User: The target is a ribosome-associated protein of the YjgA family, from Gammaproteobacteria. Its site is a mostly helical surface with adjoining loops, and the binder is an antibody Fv.

Target: MNLTKTNLTKVPLDDSLLEAVELAQRLQKEARRRQLQYIGKLLRGIDVEPIREALDKIENKHNQQQAILQKLEILRDELIEQGDTALTDLLNDYPAADRQQLRNLIRMAQKEKAQNKPLKAYREIYQVLKDLILSD

Starting design: VH: QVQLVQSGSEVKKPGASVKVSCKASGYTFTDYGISWVRQAPGQGLEWMGWIDAEDGETKYGNNLQGRVTVTTDTSTATAYMEVRSLTSDDTAVYYCARLKLKKGGPGIDVWGQGTLVTVSS VL: DVVMTQSPLSLPVTLGQPASISCRSSQSVNLLQLLQISNWFQQRPGQSPRRLIYKLPNQDSGVPDRFSGSGSGTTFTLKISRVEAEDVGIYYCMQTLRIPFTFGQGTKVEIK

Predicted complex (target, then binder):
């Protein structure tokens, strides 16, 4: 698993172990293999359970986020295919969502598809849904 | 730093009203809502209602039968909750909490310190 | 109304041991078939509730890594991998998808 610099700071590594892991991520082939063996040696001397817990949380969050993005695409397609029926179902689940904004976008996307035009409203629906669910 | 600071404790007689304030700071008040939750002594948490500071929309729980009114004053970044026709069953700690409504999915994140309201004859 | 049912209601634990609290909703709290809109709060004696977990499995900032949340549609679990003395208090699950918002009954965690 490749970790970003931000995610690495979330893993409880002492300074020497953190430095060793960061080096391994920059290395390739034989040098990387040797560095991974060294990291393995360092890990035998410490309690790895806090490290495992942090890694599990990072991986679970990443997997959930990827699954959500895929489901947003499916939801967008349902909104465009089913129109007001799917929009009503969405608003039953999320009453604070802007019905008028979404209805207008859905109708524009249906026109784009019927007229074989660039999919501007289609992409905008995805961004609106993403902001509703994943905005902090 | 996001902070909700509530008004002080109150002692009321049955039949009176109480109005609790909740002063918000450290964020853009109109981007969020305020939810109100109460806790009777030794009991669990009970949601009372919320208000959206952007447009003043409100929703209420079923348990207070129209006796609750929530409002905001955006110029002072303050939310208010009023309970009318108090009975001894309304003795509780009343909390305000910041509410996400229209972005990032609905949820409560930051709580005020609580306001004890005691209703006694 | 969505009923949130916690189990157990009282949880005596030994320091350093794991603890687990379950919450069941009477209806799915799955927003848009995408996210479970359930939350876990900790209330230490004499204090306001504090958010631990939101939009499963997200951990709030400043919450120790020993706390984790998991679950699906109607079943949600809060786990403490190694209980510390500061973890004493009452824990509540809450759904914020359906009006009215509803809490579980609370689980009192105390050290044996």
């Amino acid at each position: 698993m490749n970790l970003t610099k931000t995610n690495l700071t979330k893993v409880p590594l002492d300074d020497s172990l953190l430095e060793a892991v960061e080096l391994a991520q920059r290395l390739q082939k034989e040098a990387r293999r040797r560095q991974l063996q060294y990291i393995g040696k360092l890990l035998r001397g410490i309690d790895v359970e806090p490290i495992r817990e942090a890694l599990d949380k990072i991986e679970n969050k990443h997997n959930q986020q990827q699954a959500i993005l895929q489901k947003l695409e499916i939801l967008r397609d349902e909104l465009i295919e089913q129109g007001d029926t799917a929009l009503t179902d969405l608003l039953n689940d999320y009453p604070a969502a802007d019905r008028q904004q979404l209805r207008n976008l859905i109708r524009m996307a249906q026109k784009e598809k019927a007229q074989n035009k660039p999919l501007k409203a289609y992409r905008e629906i995805y961004q609106v849904l993403k902001d509703l669910i994943l905005s902090d | 730093q996001v902070q909700l600071v509530q008004s002080g404790s109150e002692v009321k007689k049955p039949g009176a009203s109480v109005k609790v304030s909740c002063k918000a700071s450290g964020y853009t008040f109109t981007d969020y809502g305020i939810s109100w939750v109460r806790q009777a002594p030794g009991q669990g948490l009970e949601w009372m209602g919320w208000i959206d500071a952007e447009d003043g929309e409100t929703k209420y729980g079923n348990n207070l039968q129209g006796r609750v009114t929530v409002t905001t004053d955006t110029s002072t970044a303050t939310a208010y909750m009023e309970v009318r026709s108090l009975t001894s069953d309304d003795t509780a700690v009343y909390y305000c909490a910041r509410l996400k409504l229209k972005k990032g999915g609905p949820g409560i994140d930051v709580w005020g310190q609580g306001t004890l309201v005691t209703v006694s004859s | 109304d969505v009923v949130m049912t916690q189990s157990p209601l009282s949880l005596p634990v030994t320091l350093g041991q794991p603890a687990s609290i379950s919450c069941r909703s009477s209806q799915s709290v799955n927003l848009l078939q995408l996210l479970q809109i359930s939350n876990w709060f900790q209330q230490r004696p004499g204090q306001s509730p504090r958010r631990l977990i939101y939009k499963l499995p997200n951990q709030d900032s400043g919450v120790p890594d020993r706390f984790s949340g998991s679950g699906s549609g109607t079943t949600f679990t809060l786990k403490i991998s190694r209980v510390e003395a500061e973890d004493v208090g009452i824990y509540y699950c809450m759904q914020t998808l359906r009006i009215p918002f509803t809490f579980g009954q609370g689980t009192k965690v105390e050290i044996k």

How do they meet?

Reply: In the starting model, CDR-H3 of VH makes backbone hydrogen bonds to target Tyr94, Asp131 and Leu132. Leucines in CDR-L1 of VL cover a patch that includes target Ile68, Leu72 and Ile133, while VL Arg82 and Arg98 pair with target Glu53 and Asp93. Numbering is sequential along each chain. All structures, and all verdicts on whether binding rises, falls or holds, are computed rather than measured.

User: What does VL Gln36Leu do as a first step?

Reply: Predicted binding is about the same, so the starting design remains the baseline, the best so far. This CDR-L1 glutamine has no stable contact with the target. The leucine variant cannot be placed reliably, leaving its contacts unknown.

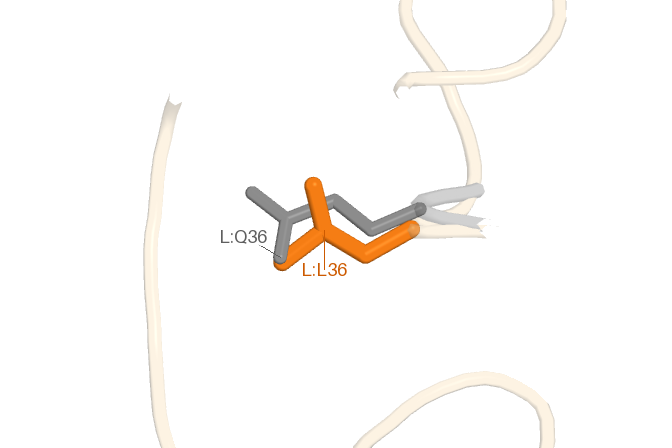
VL Gln36Leu, with the old side chain gray and the new one orange; target residues, blue in close-ups, are too distant to be drawn here. The close-ups each come from a single predicted structure, whose polar contacts are dashed; a bond that most other predictions lack is treated as absent in the text.

User: What about VH Leu101Ala with VH Gly104Arg?

Reply: The predicted effect is negative, and the pair is dropped. In the baseline, these CDR-H3 residues hydrogen-bond through their backbones, Leu101 to target Tyr94 and Gly104 to target Asp131 and Leu132. Either mutation might disturb the loop, but the variant has no dependable pose to show it.

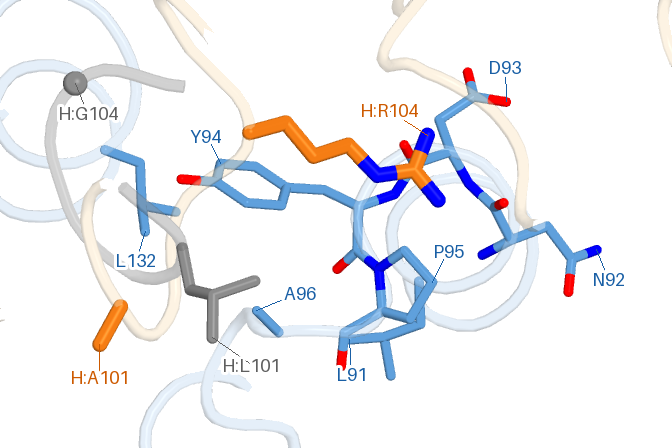
VH Leu101Ala and Gly104Arg laid onto the baseline pose, near target Tyr94, Ala96 and Leu132.

User: And VL Asn58Phe?

Reply: Computed binding is essentially unchanged, and the baseline stays. The CDR-L2 asparagine only grazes target Lys61. An aromatic ring brings no evident benefit, and where it would sit is uncertain.

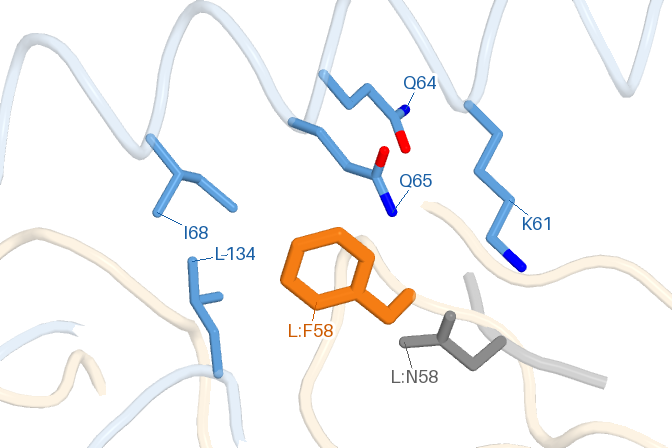
VL Asn58Phe with target Lys61, Gln64, Gln65, Ile68 and Leu134.

User: What happens with VH Leu101Ala alone?

Reply: Predicted binding is weaker, so leucine stays. Alanine could in principle make the same backbone bond to target Tyr94, so that contact does not explain the loss. The larger side chain may support the shape of CDR-H3, though the variant's placement is too uncertain to tell.

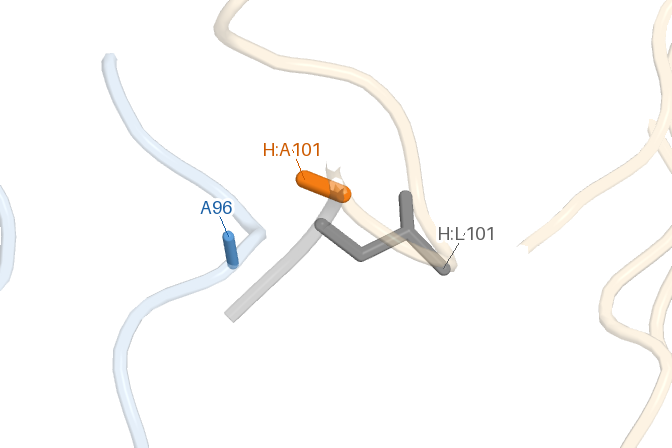
VH Leu101Ala beside target Ala96.

User: How do VL Gln36Leu, Leu56Trp and Arg98Ala fare together?

Reply: Computed binding goes up, and this becomes the baseline. VL positions 36 and 56 previously had no stable contacts. Now Leu36 rests against target Asp93 and Tyr94, and Trp56 in CDR-L2 packs and hydrogen-bonds with target Gln64. Ala98 in CDR-L3 gives up the salt bridge to target Asp93.

The pose also shifts. VH Lys100 reaches target Asp136 and VH Lys103 meets target Asp131 and Leu132, while VH Lys102 and Gly105 lose contacts. No single mutation can take the credit.

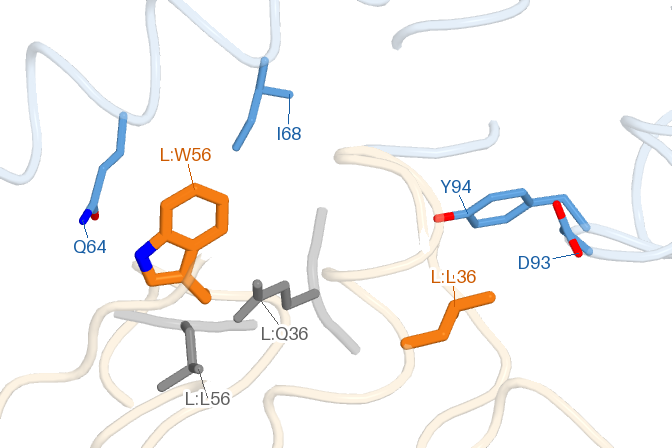
VL Leu56Trp and Gln36Leu with target Gln64, Ile68, Asp93 and Tyr94.

User: What does VL Tyr54Glu do?

Reply: The predicted effect is strongly negative, and tyrosine is kept. This framework residue lies against target Asp136 and hydrogen-bonds to it. The variant yields no trustworthy pose, but glutamate would remove the ring and put a negative charge beside another, a plausible cause.

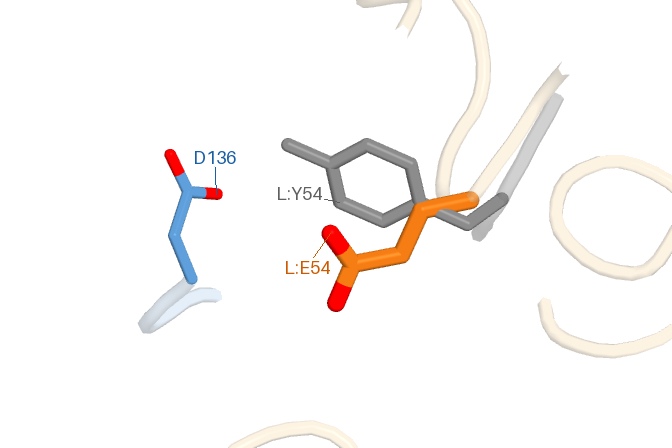
VL Tyr54Glu laid onto the baseline pose, beside target Asp136.

User: And VH Lys100Gln and Gly104Arg with VL Lys55Arg?

Reply: That design is far inferior by the score and is set aside. In the baseline, each position hydrogen-bonds to the target's backbone: VH Lys100 at Ser135 and Asp136, VH Gly104 at Leu132, and VL Lys55 at Ile133 and Ser135. The mutations may disrupt this close fit along the end of the target chain, but the new pose is unclear and their effects cannot be separated.

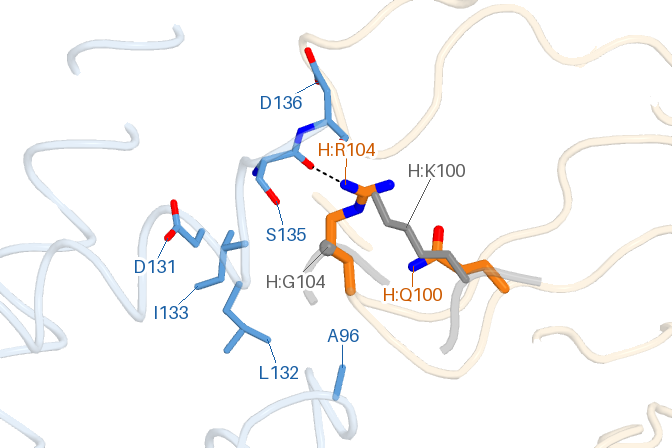
VH Gly104Arg and Lys100Gln with target Asp131, Leu132, Ser135 and Asp136.

User: What about VL Leu31Tyr with VL Leu32Ile?

Reply: Computed binding goes down, so both leucines stay. Tyr31 keeps the packing against target Ala67, Ile68 and Lys71 and adds a hydrogen bond to Gln64. Ile32 packs against target Tyr94 but no longer reaches Leu72 or Leu75. Elsewhere, VL Asp65 gains a salt bridge to target Lys57, while VL Trp56 loses its hydrogen bond. The new polar contacts may not repay the lost hydrophobic packing, though neither mutation is isolated.

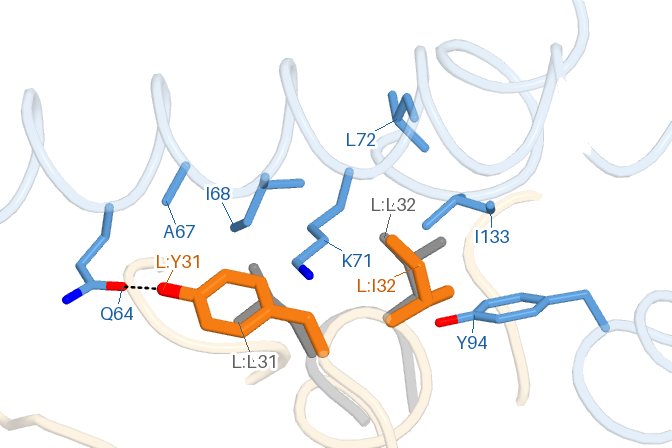
VL Leu31Tyr and Leu32Ile among target Gln64, Ile68, Lys71, Leu72 and Ile133.

User: What if the next step is the reversion VL Trp56Leu?

Reply: Predicted binding is stronger, giving a new baseline that retains VL Leu36 and Ala98. Leucine still touches target Gln64, without tryptophan's hydrogen bond. That bond appears dispensable, and perhaps the smaller side chain fits more easily, but the contacts alone do not explain the gain.

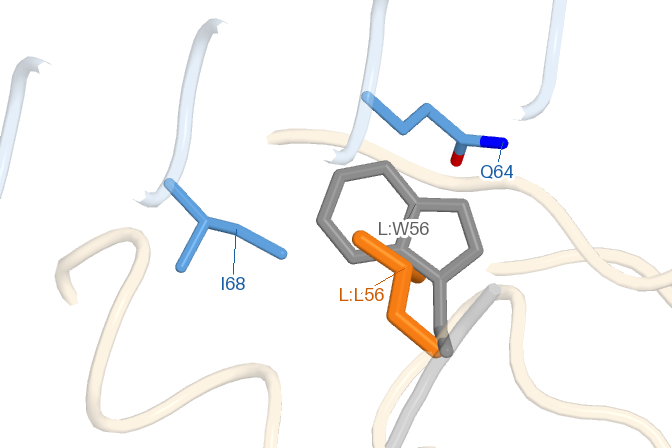
VL Trp56Leu with target Gln64 and Ile68.

User: And its neighbour, VL Pro57Phe?

Reply: The predicted effect is positive, and the mutation is carried forward. Proline touches only target Lys61, whereas phenylalanine extends along the helix to Gln64, Gln65 and Ile68 as well, and VL Leu56 loses its contact with Gln64. Broader coverage of the helix probably helps, and removing proline may also relax CDR-L2.

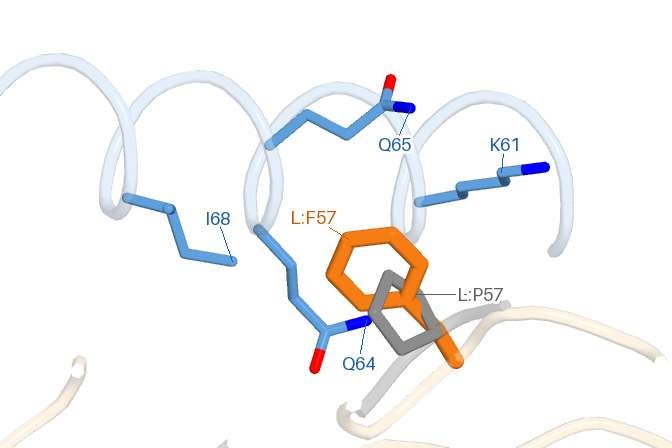
VL Pro57Phe with target Lys61, Gln64, Gln65 and Ile68.

User: What comes of combining VL Leu32Pro, Leu36Gln and Phe57Leu?

Reply: The combination is inferior by the score, so the baseline holds. Pro32 keeps the backbone bond to target Tyr94 and the contact with Ile133, but loses Lys71, Leu72 and Leu75. Gln36 still touches target Tyr94 and hydrogen-bonds to the backbone of Asp93, while Leu57 keeps the helix contacts except Lys61. Lost packing at VL position 32 is a reasonable suspect, but contacts around target Asp136 also rearrange, and the cause remains open.

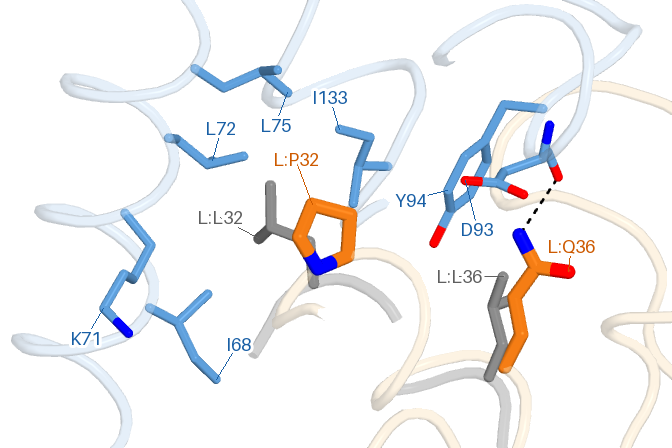
VL Leu32Pro and Leu36Gln with target Lys71, Leu72, Leu75, Asp93 and Tyr94.

User: How about VL Leu35Met?

Reply: Predicted binding is weaker, and the mutation is dropped. Methionine keeps leucine's contact with target Ile68 and adds Leu134. However, VL Leu31 loses target Lys71 and VL Leu32 loses target Leu75, which suggests that the longer side chain nudges its CDR-L1 neighbours out of place.

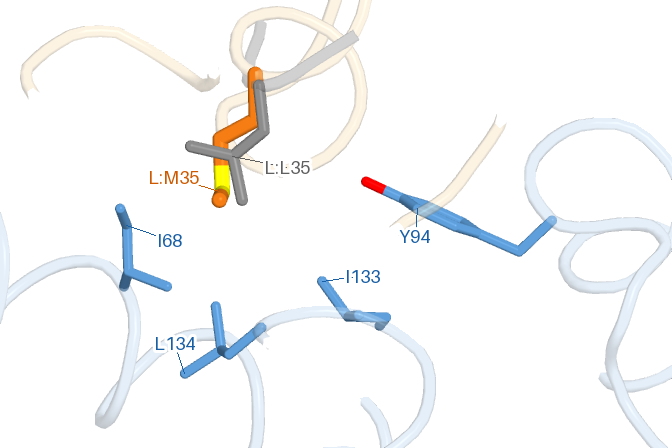
VL Leu35Met with target Ile68, Tyr94, Ile133 and Leu134.

User: And VH Gly104Ala with VL Leu32Ile?

Reply: Computed binding goes down, and neither is kept. VH Ala104 touches target Ser135 but lacks glycine's backbone bond to Leu132. VL Ile32 again trades target Leu72 and Leu75 for Tyr94. Salt bridges form to target Asp136, while the one from VH Lys103 to target Asp131 disappears. Either the added methyl group or isoleucine's branching near the backbone could spoil the fit.

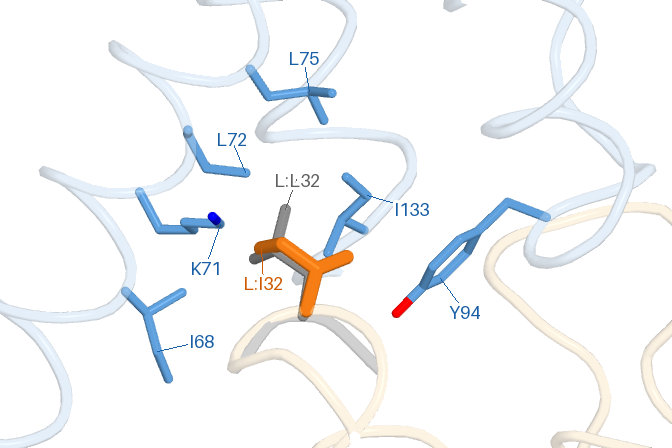
VL Leu32Ile with target Lys71, Leu72, Leu75, Tyr94 and Ile133.

User: What do VL Phe57Leu and Ala98Arg do together?

Reply: This design is superior by the score and becomes the baseline. Leu57 still covers target Lys61, Gln64 and Gln65, though not Ile68. Where alanine had no lasting contact, Arg98 restores the salt bridge to target Asp93 and hydrogen-bonds to the backbone of Asn92, while VL Leu36 loses touch with Asp93. The charge pairing is a plausible contributor, but this step does not separate the two mutations.

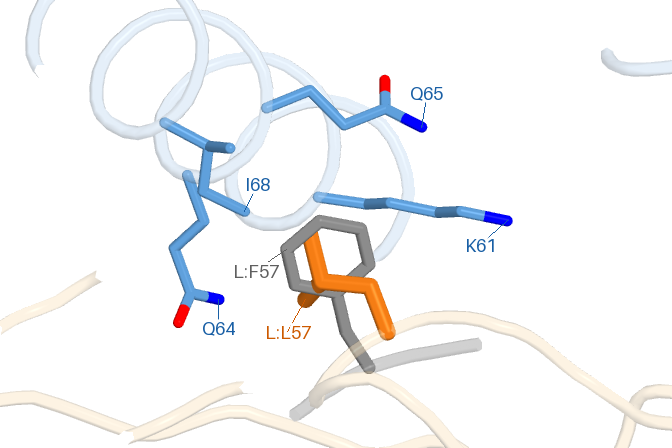
VL Phe57Leu with target Lys61, Gln64, Gln65 and Ile68.

User: What about VL Asn58Lys?

Reply: The predicted effect is roughly neutral, so asparagine stays. It only brushes target Asp136, whereas lysine forms a salt bridge there and hydrogen-bonds to the backbone of Leu134. Meanwhile, VL Leu57 loses target Lys61. That loss, or the cost of pulling charged groups out of water, may cancel the new bonds.

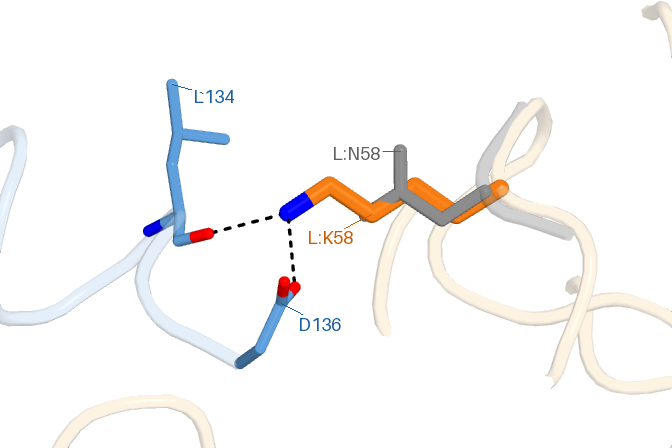
VL Asn58Lys with target Leu134 and Asp136.

User: And VL Leu36Asn?

Reply: Predicted binding is much weaker, and leucine is retained. It lies against target Tyr94, whereas asparagine finds no stable partner. The pose shifts: VL Leu31 leaves target Ala67 and Ile68 for Tyr94, VL Asn30 loses target Lys71, and VH Gly105 regains its original backbone bonds. Since glutamine can also touch Tyr94 from here, asparagine may be too short as well as too polar.

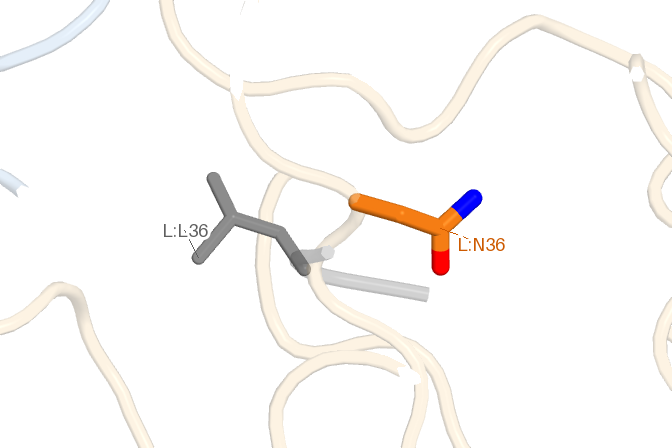
VL Leu36Asn, with the baseline binder laid onto the new pose and no target residue near enough to draw.

User: Which design is best overall?

Reply: It is the baseline reached with VL Phe57Leu and Ala98Arg: VH: QVQLVQSGSEVKKPGASVKVSCKASGYTFTDYGISWVRQAPGQGLEWMGWIDAEDGETKYGNNLQGRVTVTTDTSTATAYMEVRSLTSDDTAVYYCARLKLKKGGPGIDVWGQGTLVTVSS VL: DVVMTQSPLSLPVTLGQPASISCRSSQSVNLLQLLLISNWFQQRPGQSPRRLIYKLLNQDSGVPDRFSGSGSGTTFTLKISRVEAEDVGIYYCMQTLRIPFTFGQGTKVEIK

Its predicted binding is far stronger than the starting design's, and its interface is modelled with confidence. Because VL positions 56 and 98 have reverted, the net mutations are just VL Gln36Leu and Pro57Leu. The first is neutral alone and the second is never tried alone, so they may depend on each other.

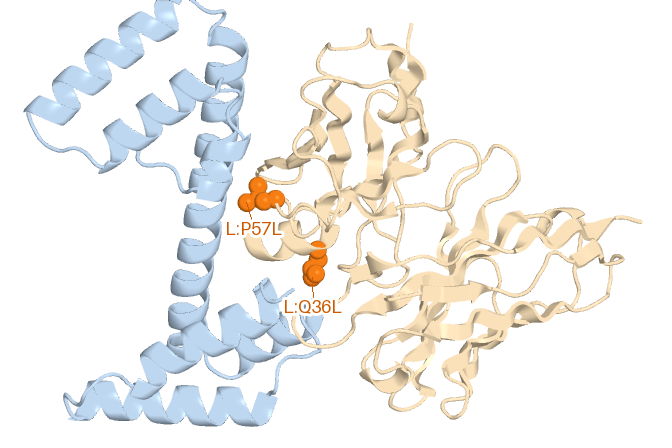
The final complex, with the target pale blue, the binder pale orange, and VL Gln36Leu and Pro57Leu as orange spheres.

User: What does this target want from a binder?

Reply: The predictions favor a leucine-rich CDR-L1. VL Leu31, Leu32 and Leu35 cover the target helix from Ala67 to Leu75 along with Ile133, and VL Leu36 meets target Tyr94. At VL position 57, they favor leucine or phenylalanine lying along target Lys61, Gln64 and Gln65.

Around that core, the favored design gives the target's acidic residues partners: VL Arg98 for Asp93, VL Arg82 for Glu53, VH Lys103 for Asp131, and VL Tyr54 and VH Lys100 for Asp136. VH Gly104 bonds backbone to backbone with target Leu132.

The predictions most clearly disfavor glutamate at VL 54 and asparagine at VL 36, followed by methionine at VL 35 and alanine at VH 101. Replacing VL Leu32 or VH Gly104 also looks unfavorable, although that evidence comes only from combined mutations. Extra polar bonds offer little predicted benefit when existing packing is lost along the way.